Interviewer: What is the target?

Designer: UDP-2,3-diacylglucosamine hydrolase from Oceanospirillales, an enzyme of lipid A synthesis.

Interviewer: And the site?

Designer: A helix and neighbouring loops, offering a nonpolar patch bordered by polar and charged side chains. The binder is a helical miniprotein of 77 residues.

Interviewer: Here is the target sequence: MRTLFISDLHLHQGRPDLTQALLHFLSNQAAGADQLYILGDLFEAWIGDDAIPPDQQPVISALKQLSSAGTKLFFQHGNRDFLIGPAFSELTGINILNETEIVDLPSSKALLMHGDQLCSDDTEYQALRHQLRNPQWQQAFLSKTISERLAVAQQLRSASKEKNAEKSMAIMDVNPTAVSEAMTDAGINLLIHGHTHRPAVHQIKTGRRIVLGDWDKTGWYLECTETGEQLIEFPLV

And the starting binder: MTYKELLKEFRKAQKEIKGDPVNKFFDKYEDKLNSDEPPTEEDRKELVNKYAGDFDEDDKNALRYIFDFVAAKKKKQ

Computed backbone of the complex, before any changes:
Amino acid sequence: MRTLFISDLHLHQGRPDLTQALLHFLSNQAAGADQLYILGDLFEAWIGDDAIPPDQQPVISALKQLSSAGTKLFFQHGNRDFLIGPAFSELTGINILNETEIVDLPSSKALLMHGDQLCSDDTEYQALRHQLRNPQWQQAFLSKTISERLAVAQQLRSASKEKNAEKSMAIMDVNPTAVSEAMTDAGINLLIHGHTHRPAVHQIKTGRRIVLGDWDKTGWYLECTETGEQLIEFPLV
Amino acid sequence: MTYKELLKEFRKAQKEIKGDPVNKFFDKYEDKLNSDEPPTEEDRKELVNKYAGDFDEDDKNALRYIFDFVAAKKKKQ
């Protein structure tokens, strides 16, 4: 059995090379895999399933081809694309996970999350996250016109950018206590997450924490087989 | 809906955000976009390079994202 994890690709029009690298990954490394997990921030921005960026339509098609060929696809919301919903799921065959999920890997059990909820020192971000993950807020946002949603998204981006310029890197990383509490509460000794763009395998008191890498200078994926878990960096070209 | 009608709808919904580069871009250059025909992909690149060249990448991406949804729907035909 072969299970793959990716996250934090941040696909957008300004980086067509990332989109092409994903299309290649889906037709090569992911072809014939039993499962593929996308732990959030697949897209740089998402304002609703009725507003798919035109340059990302090939990604939709490639995900559908992979799922139709028998690979089980899973998506967990990130802080950029938390509005991905049922229409995206129907178009791609992807299964949307809860914010935290326990899954069976070929050689272990893992706790999955995007990882932004672990950045508990960043109290301003956590308050914003709580608001944006509120179902009533999301329903109100999605009922707006696309033009109105674009304006709200611009407002939120501008406010967050100003505040982030004042924050230290330590505040924007995971809080070690939040990590250990999440693993202990779940009874799980393997945590897999993205978000922080700090790919590594950490040995900690509660077990292992594997951080998925962002796609920017290189691509990253986690490969899980009967022999264990291997974090892999590869060239985008 | 025409390109200028979509842009007008976005501008009506857009709040004034003091110092925000995206607001400044539309405040200054909206008249270059006042057309019934949407800008091409090449035109959008040129607009960003010419009028937002000194923006950081986050602000350029915000503009590109807005342009994705006010541009013509040419791909389906």

How much of what follows is measured?

Designer: None of it. The structures and the effects on binding are all computed estimates.

Interviewer: Each round alters the parent sequence, meaning the best design so far. Is N23V+D68G a favourable change for binding?

Designer: No, it is predicted to be very unfavourable. In the parent, the binder's Asn23 hydrogen-bonds to target Gln154, while its Asp68 hydrogen-bonds to target Gln13 and rests against Pro54. Valine and glycine cannot make those side-chain bonds, and glycine may loosen the fourth helix. The variant has no reliable placement on the target, and either replacement could be responsible.

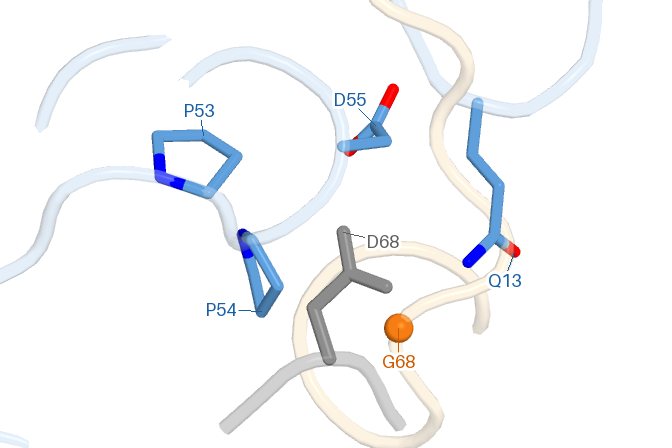
D68G laid onto the parent's pose near target Gln13, Pro54 and Asp55, with the old side chain gray, the new one orange and target residues blue. In every panel, a dashed line is a polar contact in that particular model; the text goes by what most predictions agree on, which may be fewer bonds.

Interviewer: If we swap in D59Q+F69S, does the binder hold on any differently?

Designer: Yes, it is expected to lose hold badly. Binder Asp59 forms salt bridges with target Arg157 and Lys161, and Phe69 covers target Ala51, Ile52, Pro53, Ile146 and Leu150. Glutamine gives up the charge and serine most of the nonpolar surface. Either loss could explain why no convincing complex emerges.

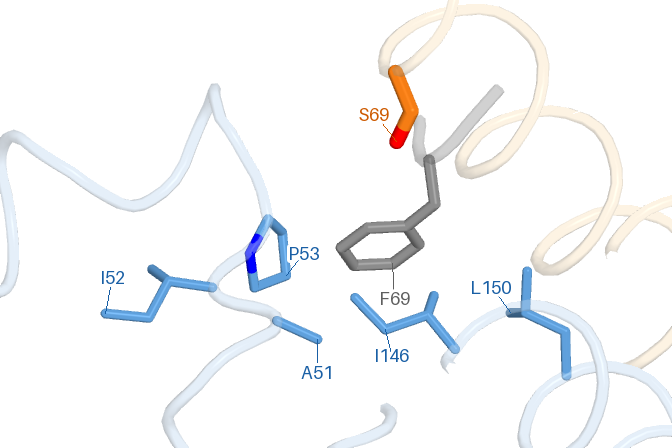
F69S laid onto the parent's pose beside target Ala51, Ile52, Pro53, Ile146 and Leu150.

Interviewer: Assuming D68N were built, would it beat the parent sequence?

Designer: Probably not; it is predicted to fall far short. Binder Asp68 sits near target Asp55, so a neutral amide of similar size might relieve repulsion while still bonding to target Gln13. Yet the variant finds no dependable pose, and the contacts do not explain why.

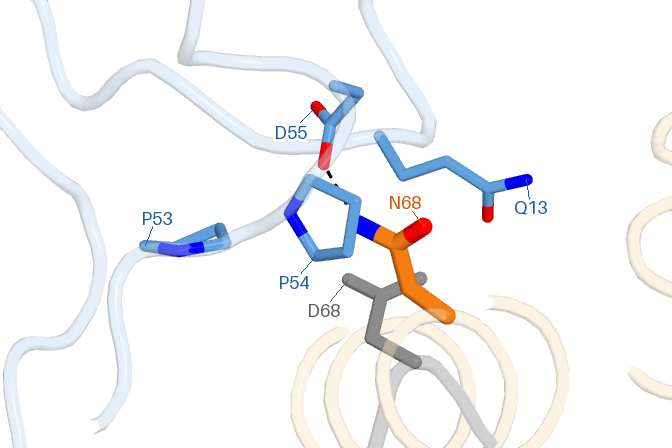
D68N with target Gln13, Pro53, Pro54 and Asp55.

Interviewer: Does Q14V+D58I compromise binding?

Designer: Yes, severely, by prediction. Binder Gln14, in the first helix, hydrogen-bonds to target Gln154 and lies against it, while Asp58, in the fourth, only grazes target Arg157 and Lys161. Both become branched nonpolar residues that suit helices less well than leucine does, and an acid disappears from a positive neighbourhood. The pose becomes uncertain, and I cannot separate the two effects.

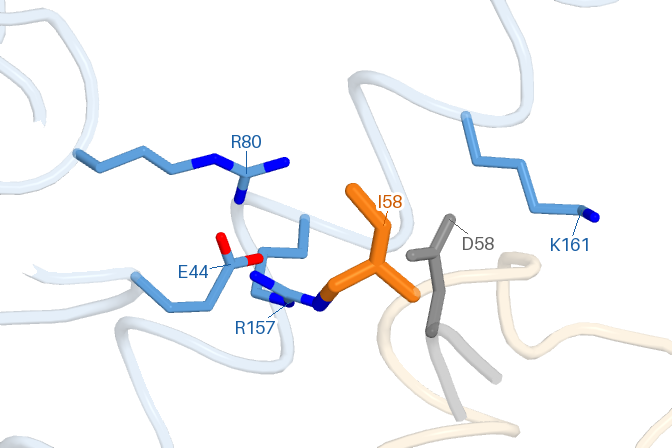
D58I among target Glu44, Arg80, Arg157 and Lys161.

Interviewer: Is E9L+D58W a favourable change?

Designer: No, it is computed to be strongly unfavourable. Binder Glu9 rests on target Ser147, a small polar partner with little to offer leucine. Tryptophan at binder position 58 puts a bulky ring where an acid lay near target Arg157 and Lys161. Either mismatch might account for the lack of a credible docking.

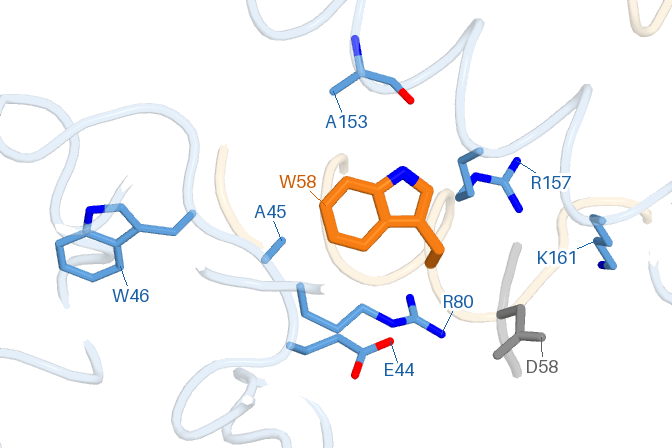
D58W laid onto the parent's pose near target Glu44, Trp46, Arg80, Arg157 and Lys161.

Interviewer: With Q14K+R64K, does the binder hold on any differently?

Designer: Yes, its predicted hold is much weaker. Lysine replaces the binder amide that bonds to target Gln154, adding positive charge near a helix that already carries some. Binder Arg64 lies against target Gly14, and lysine keeps its charge but lacks its flat end group. No clear pose remains to tell us which matters.

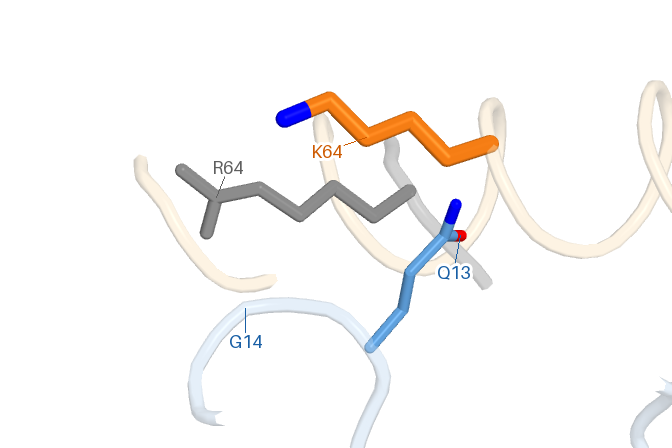
R64K beside target Gln13 and Gly14.

Interviewer: Would V48I+D68N, if built, beat the parent sequence?

Designer: Most likely, yes, and by a wide predicted margin. Binder Asn68 keeps the contact with target Pro54, gives up the hydrogen bond to Gln13, and no longer sets a negative charge beside Asp55. Binder position 48, in the third helix, makes no consistent target contact as valine or isoleucine.

Interviewer: Then why does this differ from D68N alone?

Designer: V48I makes the difference, though the contacts do not show how. Its extra carbon may improve the binder's internal packing and steady the binding face. V48I is not tested alone, so we cannot say it would suffice. Both replacements enter the parent sequence.

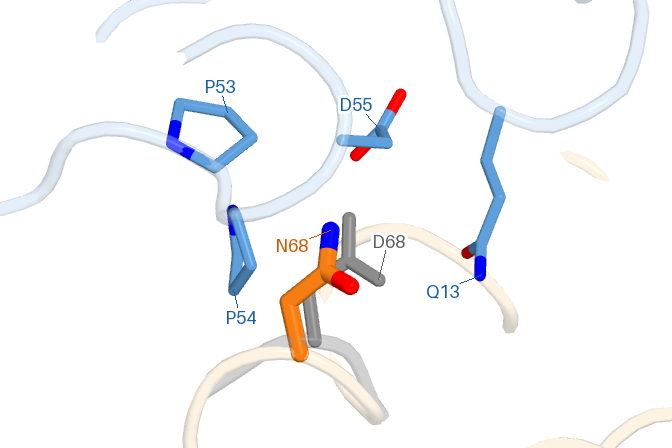
D68N with target Gln13, Pro53, Pro54 and Asp55.

Interviewer: Does E9M compromise binding relative to that new parent?

Designer: Yes, the predicted cost is large. Binder Glu9 touches target Ser147, whereas Met9 touches Thr145. Further along the binder's first helix, Gln14, Lys15 and Ile17 lose packing against target Gln154, Gln155 and Ser158, respectively. I infer that the helix sits less well, with one new contact a poor exchange for several.

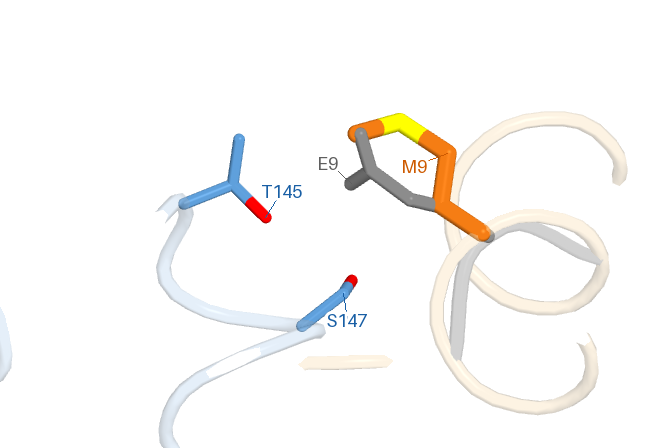
E9M beside target Thr145 and Ser147.

Interviewer: Is Q14L a favourable change?

Designer: Yes, it is predicted to be highly favourable. Binder Leu14 gives up the hydrogen bond to target Gln154 and hardly reaches that residue, but its neighbours shift. Binder Phe10 trades target Ala151 for Ile146, Ala13 trades Glu148 for Ser147, and Ile17 gains Ala151, while Lys15 leaves Gln155. Leucine favours helices and may let this one settle against the target's nonpolar face. Valine and lysine might not do the same, but each appears only with another replacement. Q14L joins the parent sequence.

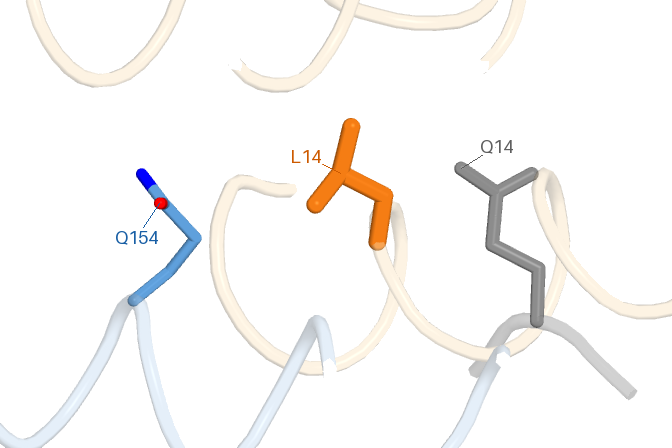
Q14L near target Gln154, with the old binder laid onto the new pose.

Interviewer: If we swap in D56E+A72L, does the hold change?

Designer: Yes, the modelled hold weakens greatly. Binder Glu56 keeps the loop's salt bridge to target Lys161, and Leu72 contacts target Pro54 as alanine does. However, binder Tyr65 loses contact with target Gln13, and Asn68 loses the hydrogen bond to target Asp55 that it makes in the current parent. Both replacements add length, and either might nudge the fourth helix out of place.

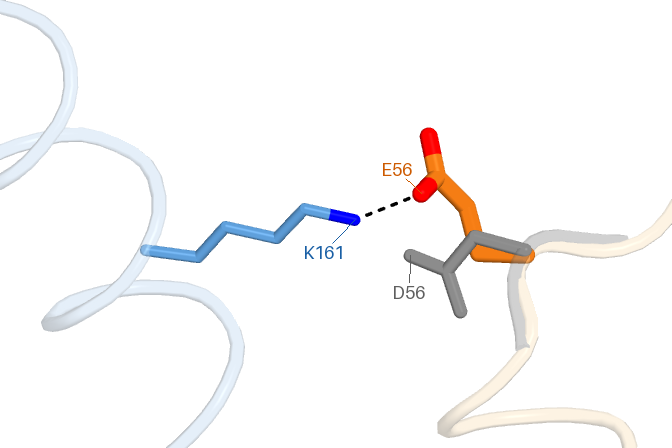
D56E beside target Lys161.

Interviewer: Would L14Y+E41Y beat the parent sequence?

Designer: Probably not; it is expected to trail far behind. Binder Leu14 only brushes target Gln154, and Glu41 only brushes target Pro16. Two large rings might crowd these margins or disturb the binder's own packing. With no trustworthy pose, the slight original contacts leave the result unexplained.

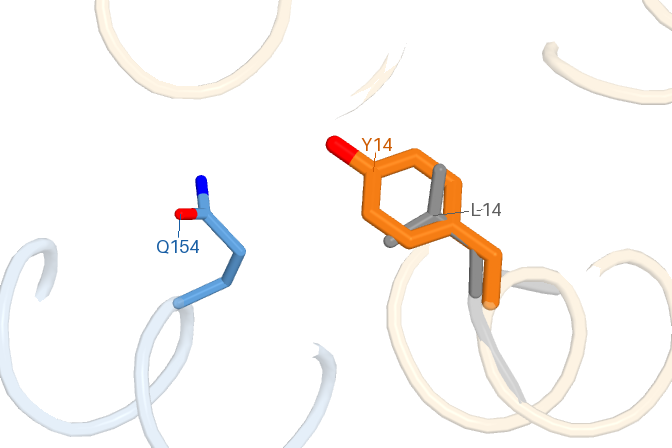
L14Y near target Gln154.

Interviewer: Does R44M+N68G compromise binding?

Designer: Yes, heavily, in the prediction. Binder Arg44 hydrogen-bonds to the backbone of target Gln13, and Asn68 lies on target Pro54 while bonding to Asp55. Methionine cannot donate that bond, and glycine has no side chain for either job. As in the earlier pair with glycine at 68, the placement becomes unreliable, but neither pair isolates it.

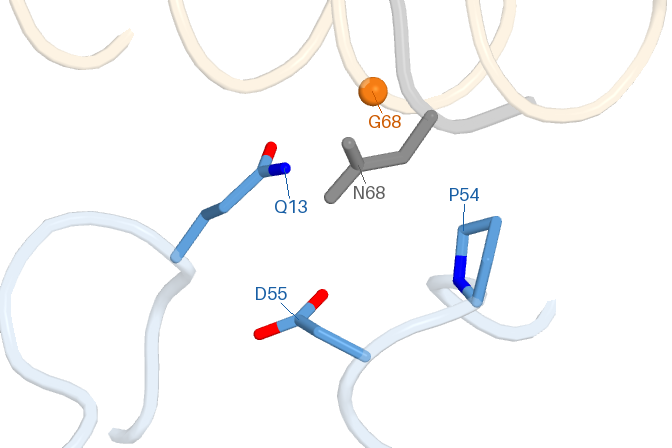
N68G beside target Gln13, Pro54 and Asp55.

Interviewer: Is Y65H a favourable change?

Designer: No, it is predicted to be markedly unfavourable. Binder Tyr65 packs against target Gln13, Pro53 and Leu150 and hydrogen-bonds to the backbone of Ala51. Histidine is shorter and more polar, so it probably cannot both fill that space and reach the backbone. This single replacement is enough to leave no well-defined complex.

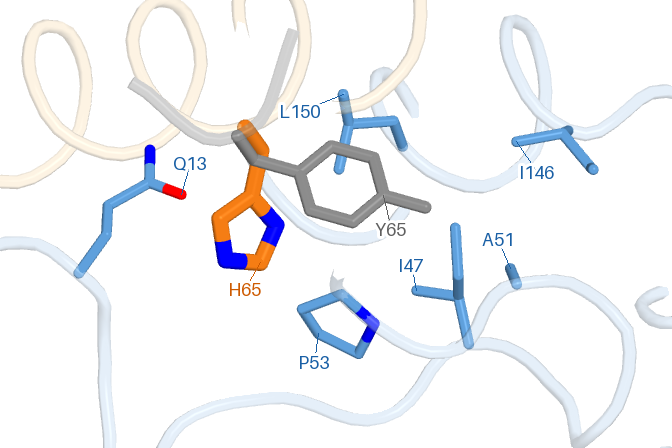
Y65H among target Gln13, Ile47, Ala51, Pro53, Ile146 and Leu150.

Interviewer: With Y65I+N68Q, does the binder hold on any differently?

Designer: Yes, it is expected to lose much of its hold. Isoleucine at binder position 65 is nonpolar but lacks the ring and hydroxyl that reach toward target Ala51. Glutamine at 68 keeps the amide but extends it, perhaps too far for target Asp55. The docking is again uncertain. That fits a need for tyrosine, though glutamine may share the blame.

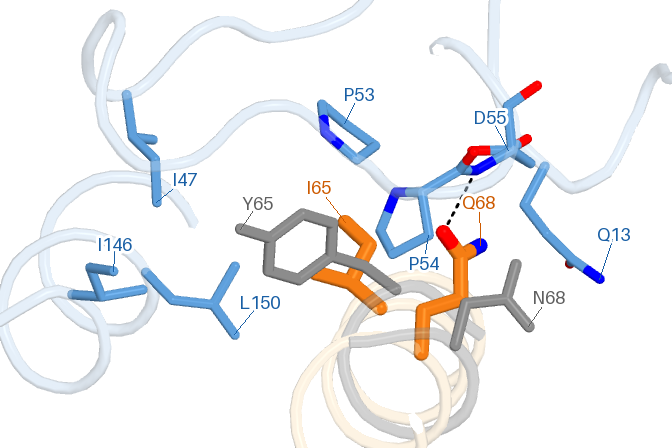
Y65I+N68Q among target Gln13, Pro53, Pro54, Asp55 and Leu150.

Interviewer: Assuming I17M were built, would it beat the parent sequence?

Designer: Probably not; its predicted binding falls well short. Binder Met17 keeps isoleucine's contacts with target Gln154 and Gln155 but loses Ala151. Binder Phe10 slips from target Ile146 back to Ala151, Ala13 leaves Ser147, and Arg44 loses its bond to the Gln13 backbone. New contacts, a hydrogen bond from binder Glu9 to target Thr145 and packing of Leu14 on target Gln154, do not compensate. Flexible methionine seems to undo part of the arrangement seen with Q14L.

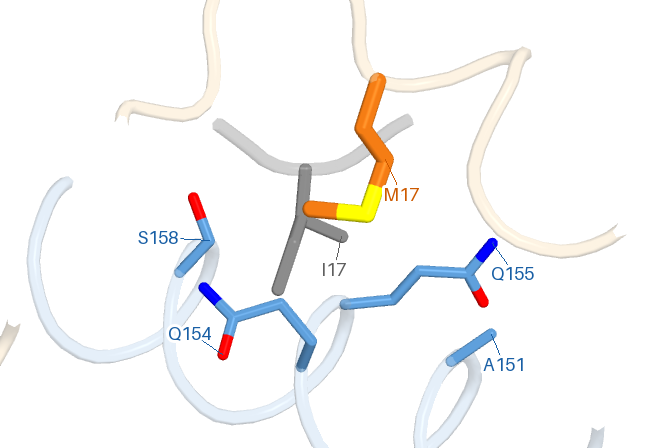
I17M near target Ala151, Gln154, Gln155 and Ser158, with the old binder laid onto the new pose.

Interviewer: Which design is best overall?

Designer: The one carrying Q14L+V48I+D68N. It is predicted to bind far better than the start, with a confidently modelled interface. Its sequence is: MTYKELLKEFRKALKEIKGDPVNKFFDKYEDKLNSDEPPTEEDRKELINKYAGDFDEDDKNALRYIFNFVAAKKKKQ

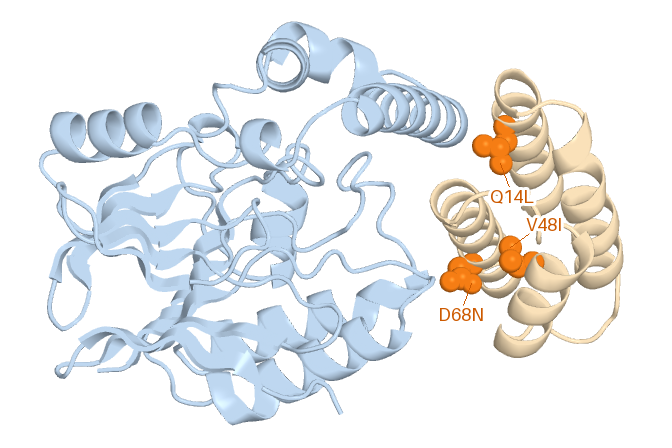
The whole final complex, with the target pale blue, the binder pale orange and the side chains that differ from the start as orange spheres.

Interviewer: So what does this target want from a binder?

Designer: The predictions favour a nonpolar centre, with binder Phe10, Ala62, Tyr65, Ile66 and Phe69 covering target Ile146, Leu150 and the loop from Ala51 to Pro53. Position 65 appears to need tyrosine's ring and hydroxyl, and 17 prefers isoleucine to methionine against target Ala151. Leucine at 14 seems to help indirectly, as does isoleucine at 48 when paired with asparagine at 68.

Around that centre, the favoured design is polar. Binder Asp56 and Asp58 pair with target Lys161, and Asp59 bonds to target Gln154. Binder Arg44 and Asn61 bond to the target loop from His12 to Gly14, and Asn68 to target Asp55.

The clearest things to avoid, according to the predictions, are histidine at binder position 65, methionine at 9 or 17, and asparagine at 68 without Ile48. Evidence from paired replacements also argues, less firmly, against shrinking Phe69, putting glycine at 68, or placing bulky nonpolar groups at the charged rim.